# Fitting a nanobody to a NUDIX hydrolase

How does a binder hold on to a surface where oily side chains, charges and exposed backbone lie side by side? Covering the oily groups usually pays, but any polar group stripped of its water needs a new partner. That was the problem posed by this site, a stretch of strands, loops and helices on a NUDIX hydrolase from Actinomycetes.

The target sequence: MTDTTAQDAHEDRRPTPRREGAGSRLTCLGPSAAPAFEAVTSAAVVAVTDDGTLLLADLARGVDLPGGHVQRGDGSPEQTARRETWEEVRAELADLLLVEVVESDYFGPDDLTYMLIYAARVLSLQPWTGGHESAGRVLLPPADFLARYQGTHPDLMRHLVTTALAALAAS

The starting nanobody: QLQLVESGGGLVQAGGSLRLSCTASGSMPMMGWFRQGPGKEREFVAVILIGRGKTYYVDSVKGRFTISRDNAKNTLYLQMNSLKSEDTAVYYCAATNNSIIPTPDYWGKGTRVTVSS

The two are predicted to dock like this:
Amino acid sequence: MTDTTAQDAHEDRRPTPRREGAGSRLTCLGPSAAPAFEAVTSAAVVAVTDDGTLLLADLARGVDLPGGHVQRGDGSPEQTARRETWEEVRAELADLLLVEVVESDYFGPDDLTYMLIYAARVLSLQPWTGGHESAGRVLLPPADFLARYQGTHPDLMRHLVTTALAALAAS
Amino acid sequence: QLQLVESGGGLVQAGGSLRLSCTASGSMPMMGWFRQGPGKEREFVAVILIGRGKTYYVDSVKGRFTISRDNAKNTLYLQMNSLKSEDTAVYYCAATNNSIIPTPDYWGKGTRVTVSS
Repeated sequence: MTDTTAQDAHEDRRPTPRREGAGSRLTCLGPSAAPAFEAVTSAAVVAVTDDGTLLLADLARGVDLPGGHVQRGDGSPEQTARRETWEEVRAELADLLLVEVVESDYFGPDDLTYMLIYAARVLSLQPWTGGHESAGRVLLPPADFLARYQGTHPDLMRHLVTTALAALAAS
Repeated sequence: QLQLVESGGGLVQAGGSLRLSCTASGSMPMMGWFRQGPGKEREFVAVILIGRGKTYYVDSVKGRFTISRDNAKNTLYLQMNSLKSEDTAVYYCAATNNSIIPTPDYWGKGTRVTVSS
């Protein structure tokens, strides 16, 4: 699998691989797509520290990007991304760069839903004060995270991380 | 881990109604109902995204089934009206903690619904 070419900011010769499973299809639309907020189900962040590691959440499903479902009270997917990052890893982020919009047809072709993926630099990390002796966060080099990732769409995760890192390097 | 226990299934005549219940040991971002009819693959029936209360339904049940949740009781409901023989299936409660992808991670044991003509 390779992605590093231009679907995101300009013409991309290599479509992002899709994984079929559980009766749904995920399609990467690129950062120029603008779905209506009411169709956005979730937002997540590839959060990068000054030394080039990824800031990740240690979740019941394993180590994953900070992120989660839109909640009542979020006014935008950016607000979802910032709220989830604070809740899960106690971090403040610099400017969010939208790097991918992932379309899902899980609920059928008339009820498409969207997941928005941002890239951001980490501005600050605060101590974990929510009752845990260990932090609920993990810092890993990108390659280590990708090797360790146990979710159902590893090719998608590689695309998201690679695209986010490229976007941050260009900014 | 999350436990999901369904109840409320049974035999009902076409045109009738049933209400299914699913008691959950915790809350998850997405919960829903799936079904598997005789000789068929399991299919999505209805889902609720807990944070917003947004609901989705498979086309064949729109207008007839209503998903709802009582947050205080961690209980998910499926009200099934105007039942048809095609609705005969084992109905499963399901949930996911996957915030990015809506594929269920947890399944109940199922409750059987039989619609007789």

Every structure here came from a model, and every effect on binding was computed from those structures, with nothing measured. A script chose the mutations, and each design was built on and compared with the best so far, which we'll call the reference. Mutations were always in the binder, and numbering runs sequentially along each chain, without an antibody scheme.

## 1. Tyr56 to Asn and Asn97 to Gln

We began with the starting nanobody as the reference. Its Tyr56 lay against target Phe107, Asp111 and Thr113, while Asn97 made a backbone hydrogen bond with target Arg61. The double variant's predicted affinity decreased.

Asn56 kept Phe107 and bonded to the backbone of target Tyr106, Gln97 made only glancing contact, and the binder moved. Losing the ring or the Arg61 bond could each have been costly.

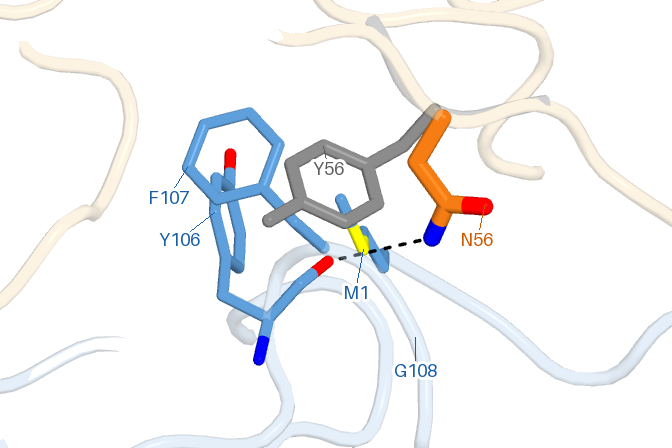
Tyr56 to Asn near target Tyr106 and Phe107, with the old binder laid onto the new pose, the old side chain gray, the new one orange and target residues blue. These views use one predicted model apiece and draw its polar contacts as dashes; the description keeps to bonds found in a majority of the models.

## 2. Val47 to Trp

Val47, in the nanobody's framework, touched target Phe107. The Trp variant was predicted to be a weaker binder than the reference.

Tryptophan found no additional partner and the binder shifted, which suggested too little room for the large ring.

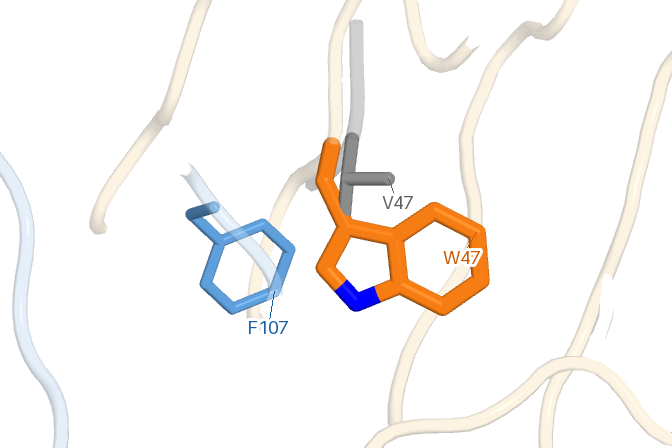
Val47 to Trp beside target Phe107.

## 3. Ile100 to Asn

Ile100, in the third binding loop, rested on target Met115. With Asn in its place, computed binding appeared unaffected.

Asn100 only grazed target Asp64 and Met115, while binder Asn98 settled against target Arg61. The isoleucine's contact was apparently dispensable, or compensated. A tie did not replace the reference.

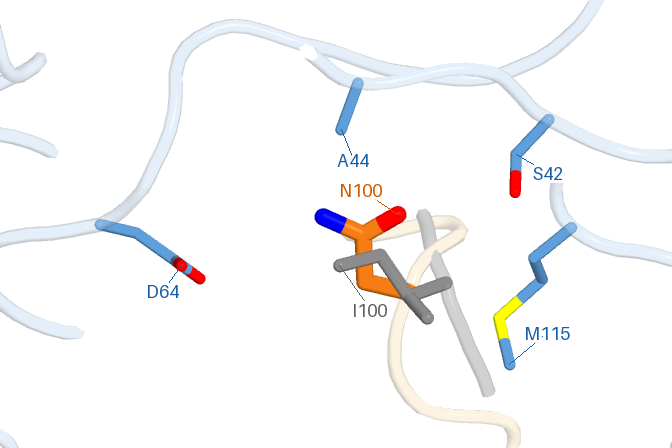
Ile100 to Asn near target Ser42, Ala44, Asp64 and Met115.

## 4. Gly51 to Glu and Ile100 to Trp

Gly51, in the second binding loop, was hydrogen-bonded backbone to backbone with target Arg72, and Ile100 touched target Met115. When both mutations were introduced, predicted binding was weakened.

Trp100 reached into a pocket lined by target Ala44, Gly67, Gly68, Met115, Ile117, Met157 and Leu160. Glu51, however, leaned on target Gln71 and gave up the backbone bond. That loss may have outweighed any benefit from the pocket.

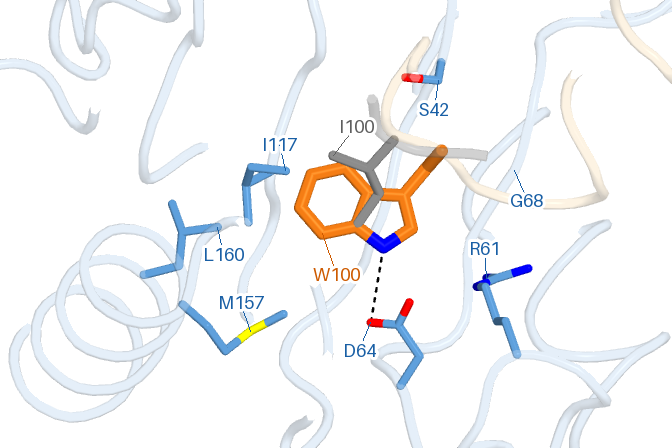
Ile100 to Trp among target Ser42, Asp64, Gly68, Ile117, Met157 and Leu160.

## 5. Asn97 to Met and Pro102 to Trp

Asn97 had its backbone bond to target Arg61, and Pro102 sat against target Tyr106. This variant's modelled affinity was maintained.

Met97 traded the bond for contact with target Ala60, Trp102 stayed on Tyr106, and binder Arg42 gained a salt bridge with target Glu20. Gains and losses may have cancelled.

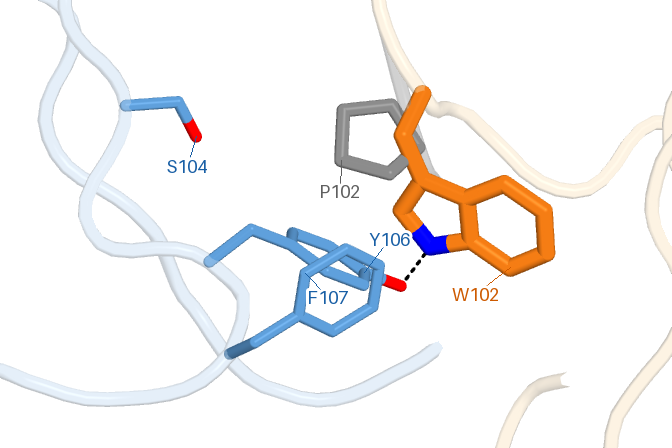
Pro102 to Trp near target Ser104, Tyr106 and Phe107.

## 6. Pro29 to Leu and Tyr56 to His

Pro29, in the first binding loop, met target His69, while Tyr56 covered target Phe107, Asp111 and Thr113. This variant was predicted to be a far weaker binder than the reference.

Leu29 kept His69. His56 hydrogen-bonded to Asp111 but left Thr113, and binder Lys62 lost its salt bridge with Asp111. Disturbing that patch was a plausible cause, though removing proline could also have loosened the first loop.

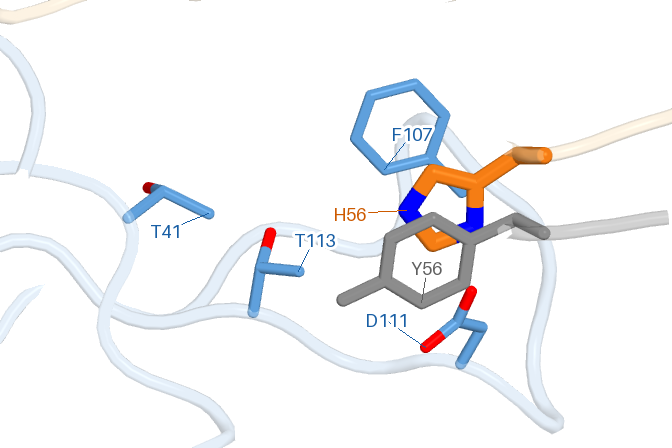
Tyr56 to His near target Thr41, Phe107, Asp111 and Thr113.

## 7. Gly53 to Pro

Gly53 only brushed target Arg72. In the presence of proline, predicted binding appeared unaffected.

Pro53 made no lasting contact, so this position probably contributed little to the interface.

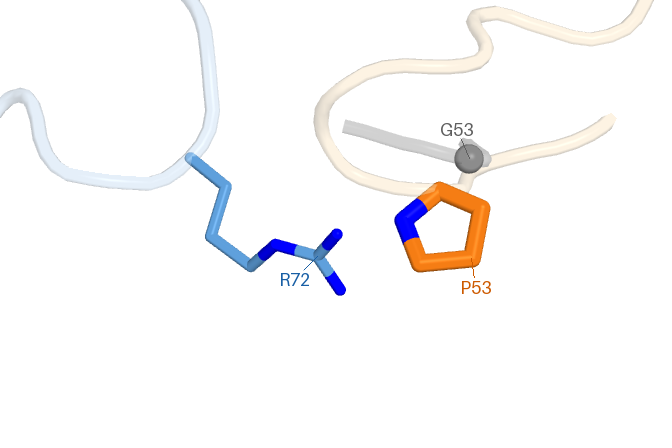
Gly53 to Pro near target Arg72.

## 8. Pro29 to Leu and Arg52 to Leu

Pro29 touched target His69. Arg52 hydrogen-bonded to the backbone of target Phe37 and Val40, lay along Val70 and made a backbone bond with Arg72. When both leucines were introduced, computed binding was weakened.

Leu29 drifted almost out of contact. Leu52 met target Val70, Gln71 and Arg72, but a hydrocarbon side chain cannot donate hydrogen bonds, and binder Gly51 lost its backbone bond too. Those missing bonds likely mattered.

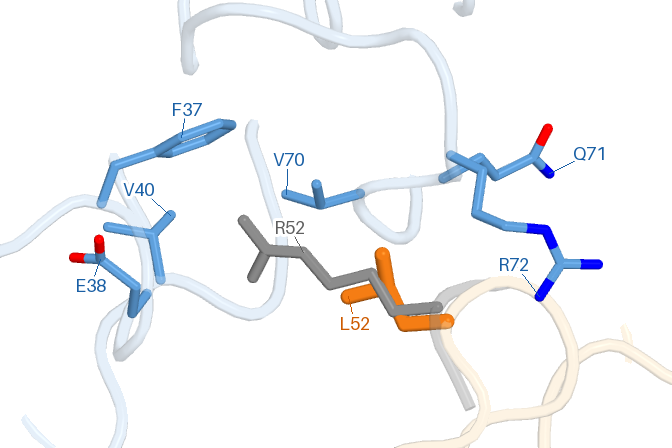
Arg52 to Leu near target Phe37, Val40, Val70, Gln71 and Arg72.

## 9. Met30 to Ala and Asn98 to Asp

Met30 lightly touched target His69 and Phe107, and Asn98 skimmed target Arg61 and His69. The variant's predicted affinity decreased.

Ala30 had no stable partner, and Asp98 lay near target Glu84 and Glu88. Repulsion among the acids was a reasonable explanation, although neither mutation was tested alone.

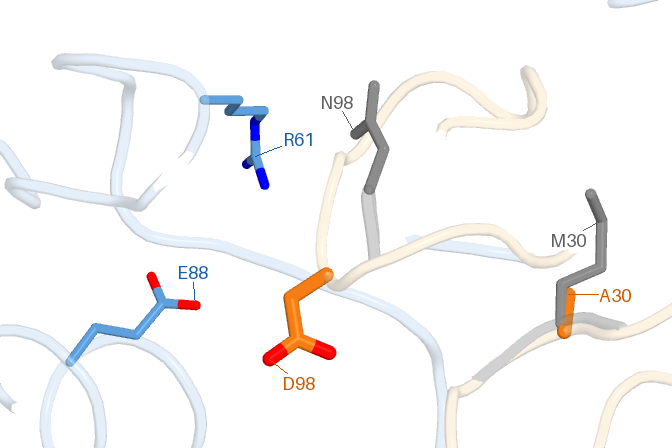
Asn98 to Asp and Met30 to Ala with target Arg61 and Glu88, the old binder laid onto the new pose.

## 10. Thr103 to Phe

Thr103 scarcely reached target Tyr106. The Phe variant was no different from the reference in predicted binding.

The ring found target His153, but that contact apparently added too little to matter.

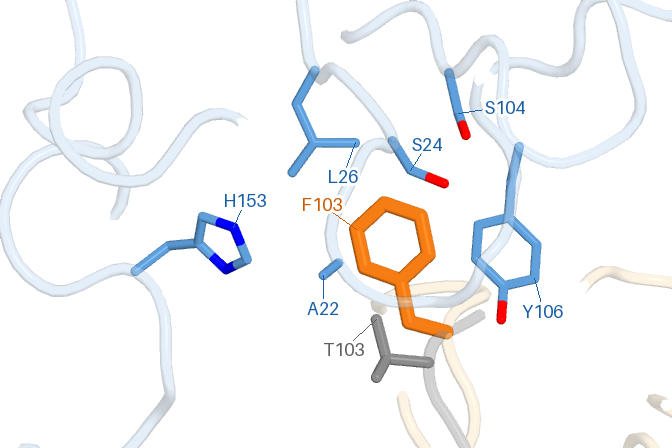
Thr103 to Phe near target Leu26, Tyr106 and His153.

## 11. Gly51 to Ser

Here Gly51, with its backbone bond to target Arg72, was mutated alone. In the presence of serine, modelled binding appeared diminished.

Ser51 bonded to the backbone of target Val70 and touched Gln71, but binder positions 51 and 52 both lost their bonds to Arg72. Even a small side chain seemed to disturb the close approach of the backbones.

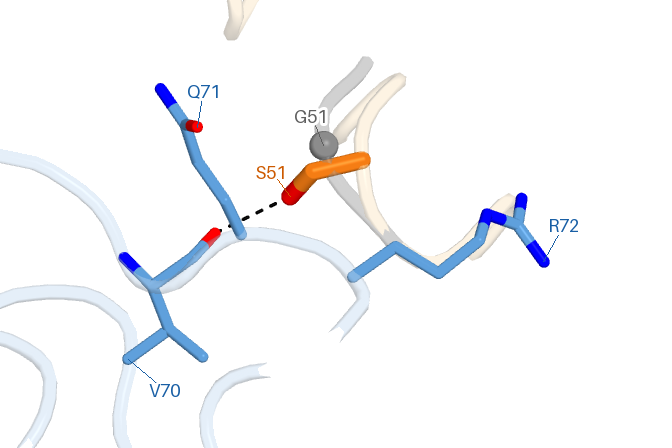
Gly51 to Ser beside target Val70, Gln71 and Arg72.

## 12. Tyr56 to Met and Asn98 to Tyr

Tyr56 spanned target Phe107, Asp111 and Thr113, while Asn98 hovered by target Arg61 and His69. When these mutations were introduced, predicted binding was greatly weakened.

Met56 kept the same partners, and Tyr98 gained target Leu59 and a backbone bond to Arg61. The binder moved and its Pro29 left His69, but the contacts did not explain so large a drop.

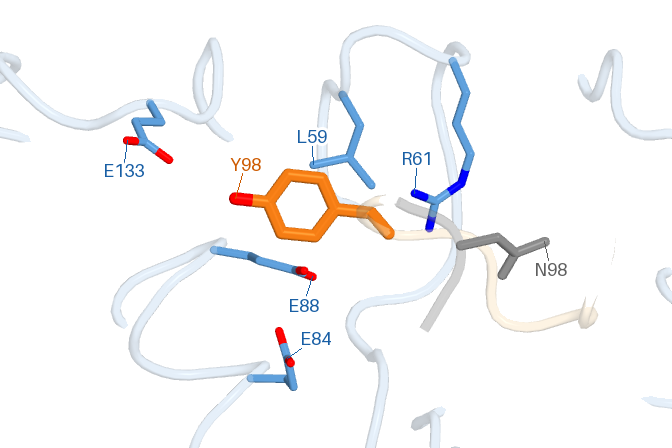
Asn98 to Tyr near target Leu59, Arg61, Glu84 and Glu88, the old binder laid onto the new pose.

## 13. Arg52 to Gly and Asn98 to Gly

Arg52 held the target backbone at Phe37 and Val40, whereas Asn98 hardly engaged target Arg61 and His69. The double glycine variant's computed affinity decreased.

Gly52 lost all steady contact, and Gly98 remained marginal. Losing the arginine's bonds was the likelier cause, though added loop flexibility may have contributed.

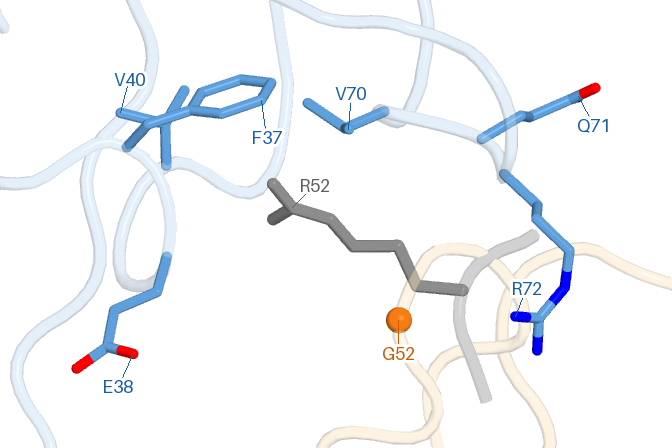
Arg52 to Gly near target Phe37, Glu38, Val40, Val70 and Arg72.

## 14. Gly51 to Met and Pro102 to Leu

Gly51 paired with the backbone of target Arg72, and Pro102 leaned on target Tyr106. This variant was predicted to bind more weakly than the reference.

Leu102 added target Phe107. Met51 touched target Gln71 and still bonded to Arg72, though no longer backbone to backbone. As with Glu and Ser there, losing that pairing may have been the cost.

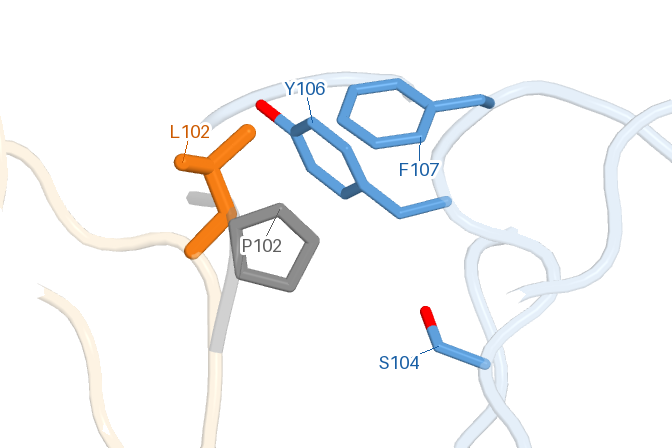
Pro102 to Leu near target Ser104, Tyr106 and Phe107.

## 15. Ser99 to Trp

Ser99 made just a backbone hydrogen bond with target Ser42. In the presence of tryptophan, predicted binding appeared enhanced, and this design became the reference.

Trp99 kept that bond and nestled among target Ala44, Leu65, Gly67, Gly68, Met115 and Ile117. Burying a broad ring in this largely nonpolar pocket probably drove the gain. Trp100 had reached much the same pocket in design 4, but this time binder Gly51 was intact.

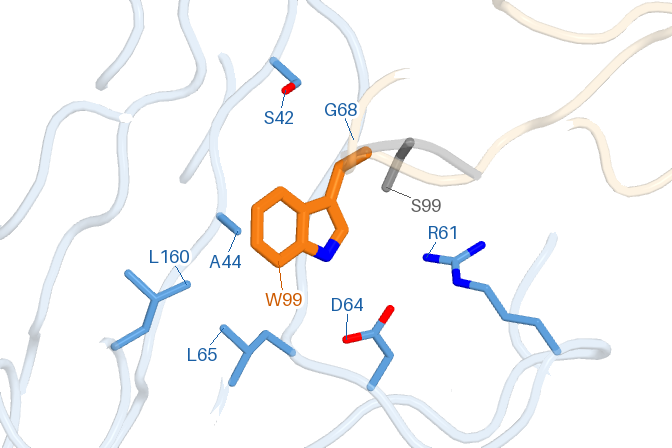
Ser99 to Trp among target Ser42, Ala44, Asp64, Leu65 and Gly68.

## 16. Asn97 to His and Pro102 to Asp

In the new reference, Asn97 hydrogen-bonded to target Arg61 and touched Glu133, while Pro102 still met target Tyr106. When both mutations were introduced, predicted binding was improved, and they joined Trp99 in the reference.

His97 lay against Arg61 and made a backbone bond with it. Asp102 hydrogen-bonded to target Thr152 and His153, partners well suited to a carboxylate. Either mutation, or both, could have supplied the gain.

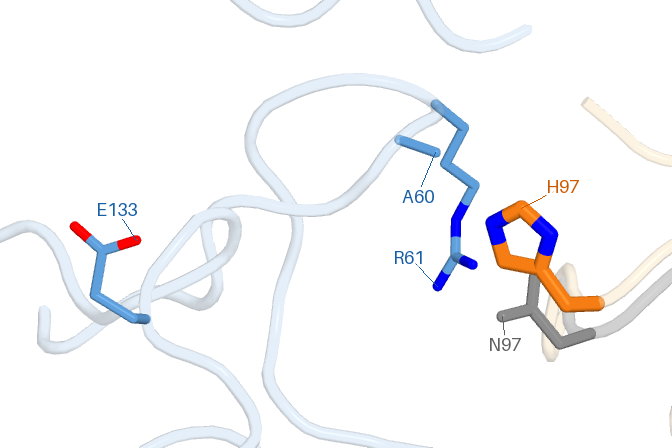
Asn97 to His near target Ala60, Arg61 and Glu133.

## 17. Gly51 to Glu and Asn98 to Arg

Gly51 still paired with target Arg72, and Asn98 now rested on target Arg61, with a backbone bond to His69. The variant's predicted affinity decreased.

Arg98 kept those contacts but put positive charge beside Arg61. Glu51 bonded to Arg72 without the backbone pairing, and binder Arg52 lost some of its hold on target Phe37 and Glu38. Repulsion and a disturbed second loop were both plausible causes.

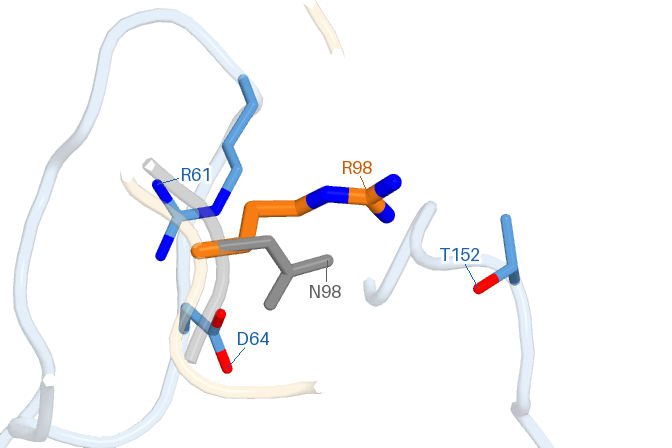
Asn98 to Arg near target Arg61, Asp64 and Thr152.

## 18. Arg52 to Lys and Ile101 to Thr

Arg52 now bonded to the backbone of target Phe37, Glu38 and Val40, and Ile101 lay against target Thr41, Tyr106 and Phe107. This variant was predicted to be a weaker binder than the reference.

Of those bonds, Lys52 kept only the one to Glu38, while Thr101 moved to target His69. Positive charge alone probably could not replace arginine's branched donor group, though the lost isoleucine contacts may have mattered as much.

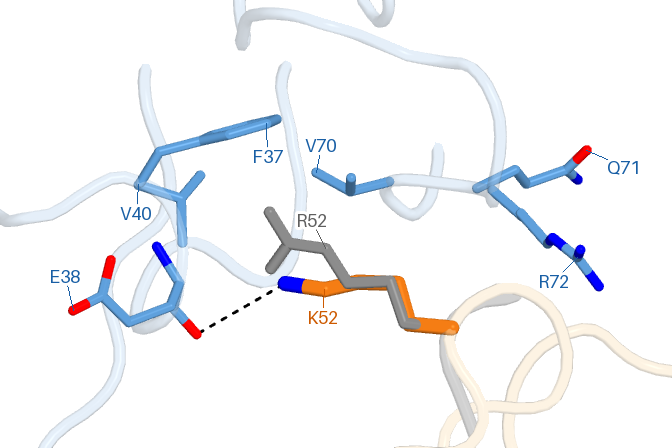
Arg52 to Lys near target Phe37, Glu38, Val40 and Val70.

## What this target wants from a binder

The best was design 16, carrying Asn97 to His, Ser99 to Trp and Pro102 to Asp. It was predicted to bind far better than the start, with a confidently modelled interface.

Its sequence: QLQLVESGGGLVQAGGSLRLSCTASGSMPMMGWFRQGPGKEREFVAVILIGRGKTYYVDSVKGRFTISRDNAKNTLYLQMNSLKSEDTAVYYCAATHNWIIDTPDYWGKGTRVTVSS

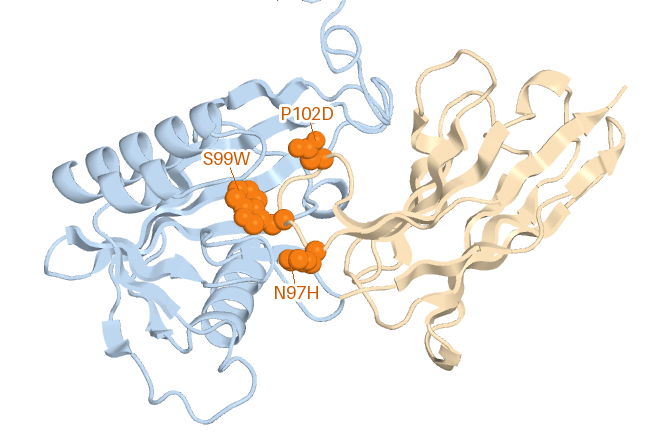
The whole final complex, target pale blue and binder pale orange, with the side chains that differ from the start as orange spheres.

So what did the predictions favor? The clearest gain came from tryptophan at binder position 99, filling the pocket around target Ala44, Met115 and Ile117. Nearby, they favored His97 and Asp102 as a pair, the histidine against target Arg61 and the acid bonding to target Thr152 and His153.

They also favored keeping Gly51 for backbone pairing with target Arg72, Arg52 for bonds to the target backbone at Phe37, Glu38 and Val40, and Tyr56 and a compact Val47 against target Phe107. Every design that changed one of these fared worse, although Arg52 and Tyr56 were never mutated alone. The single mutations at binder positions 53, 100 and 103 made little difference.

Finally, the predictions argued against a side chain at binder position 51, bulk at 47 and, more tentatively, either charge at 98, where the target had both acids and an arginine within reach.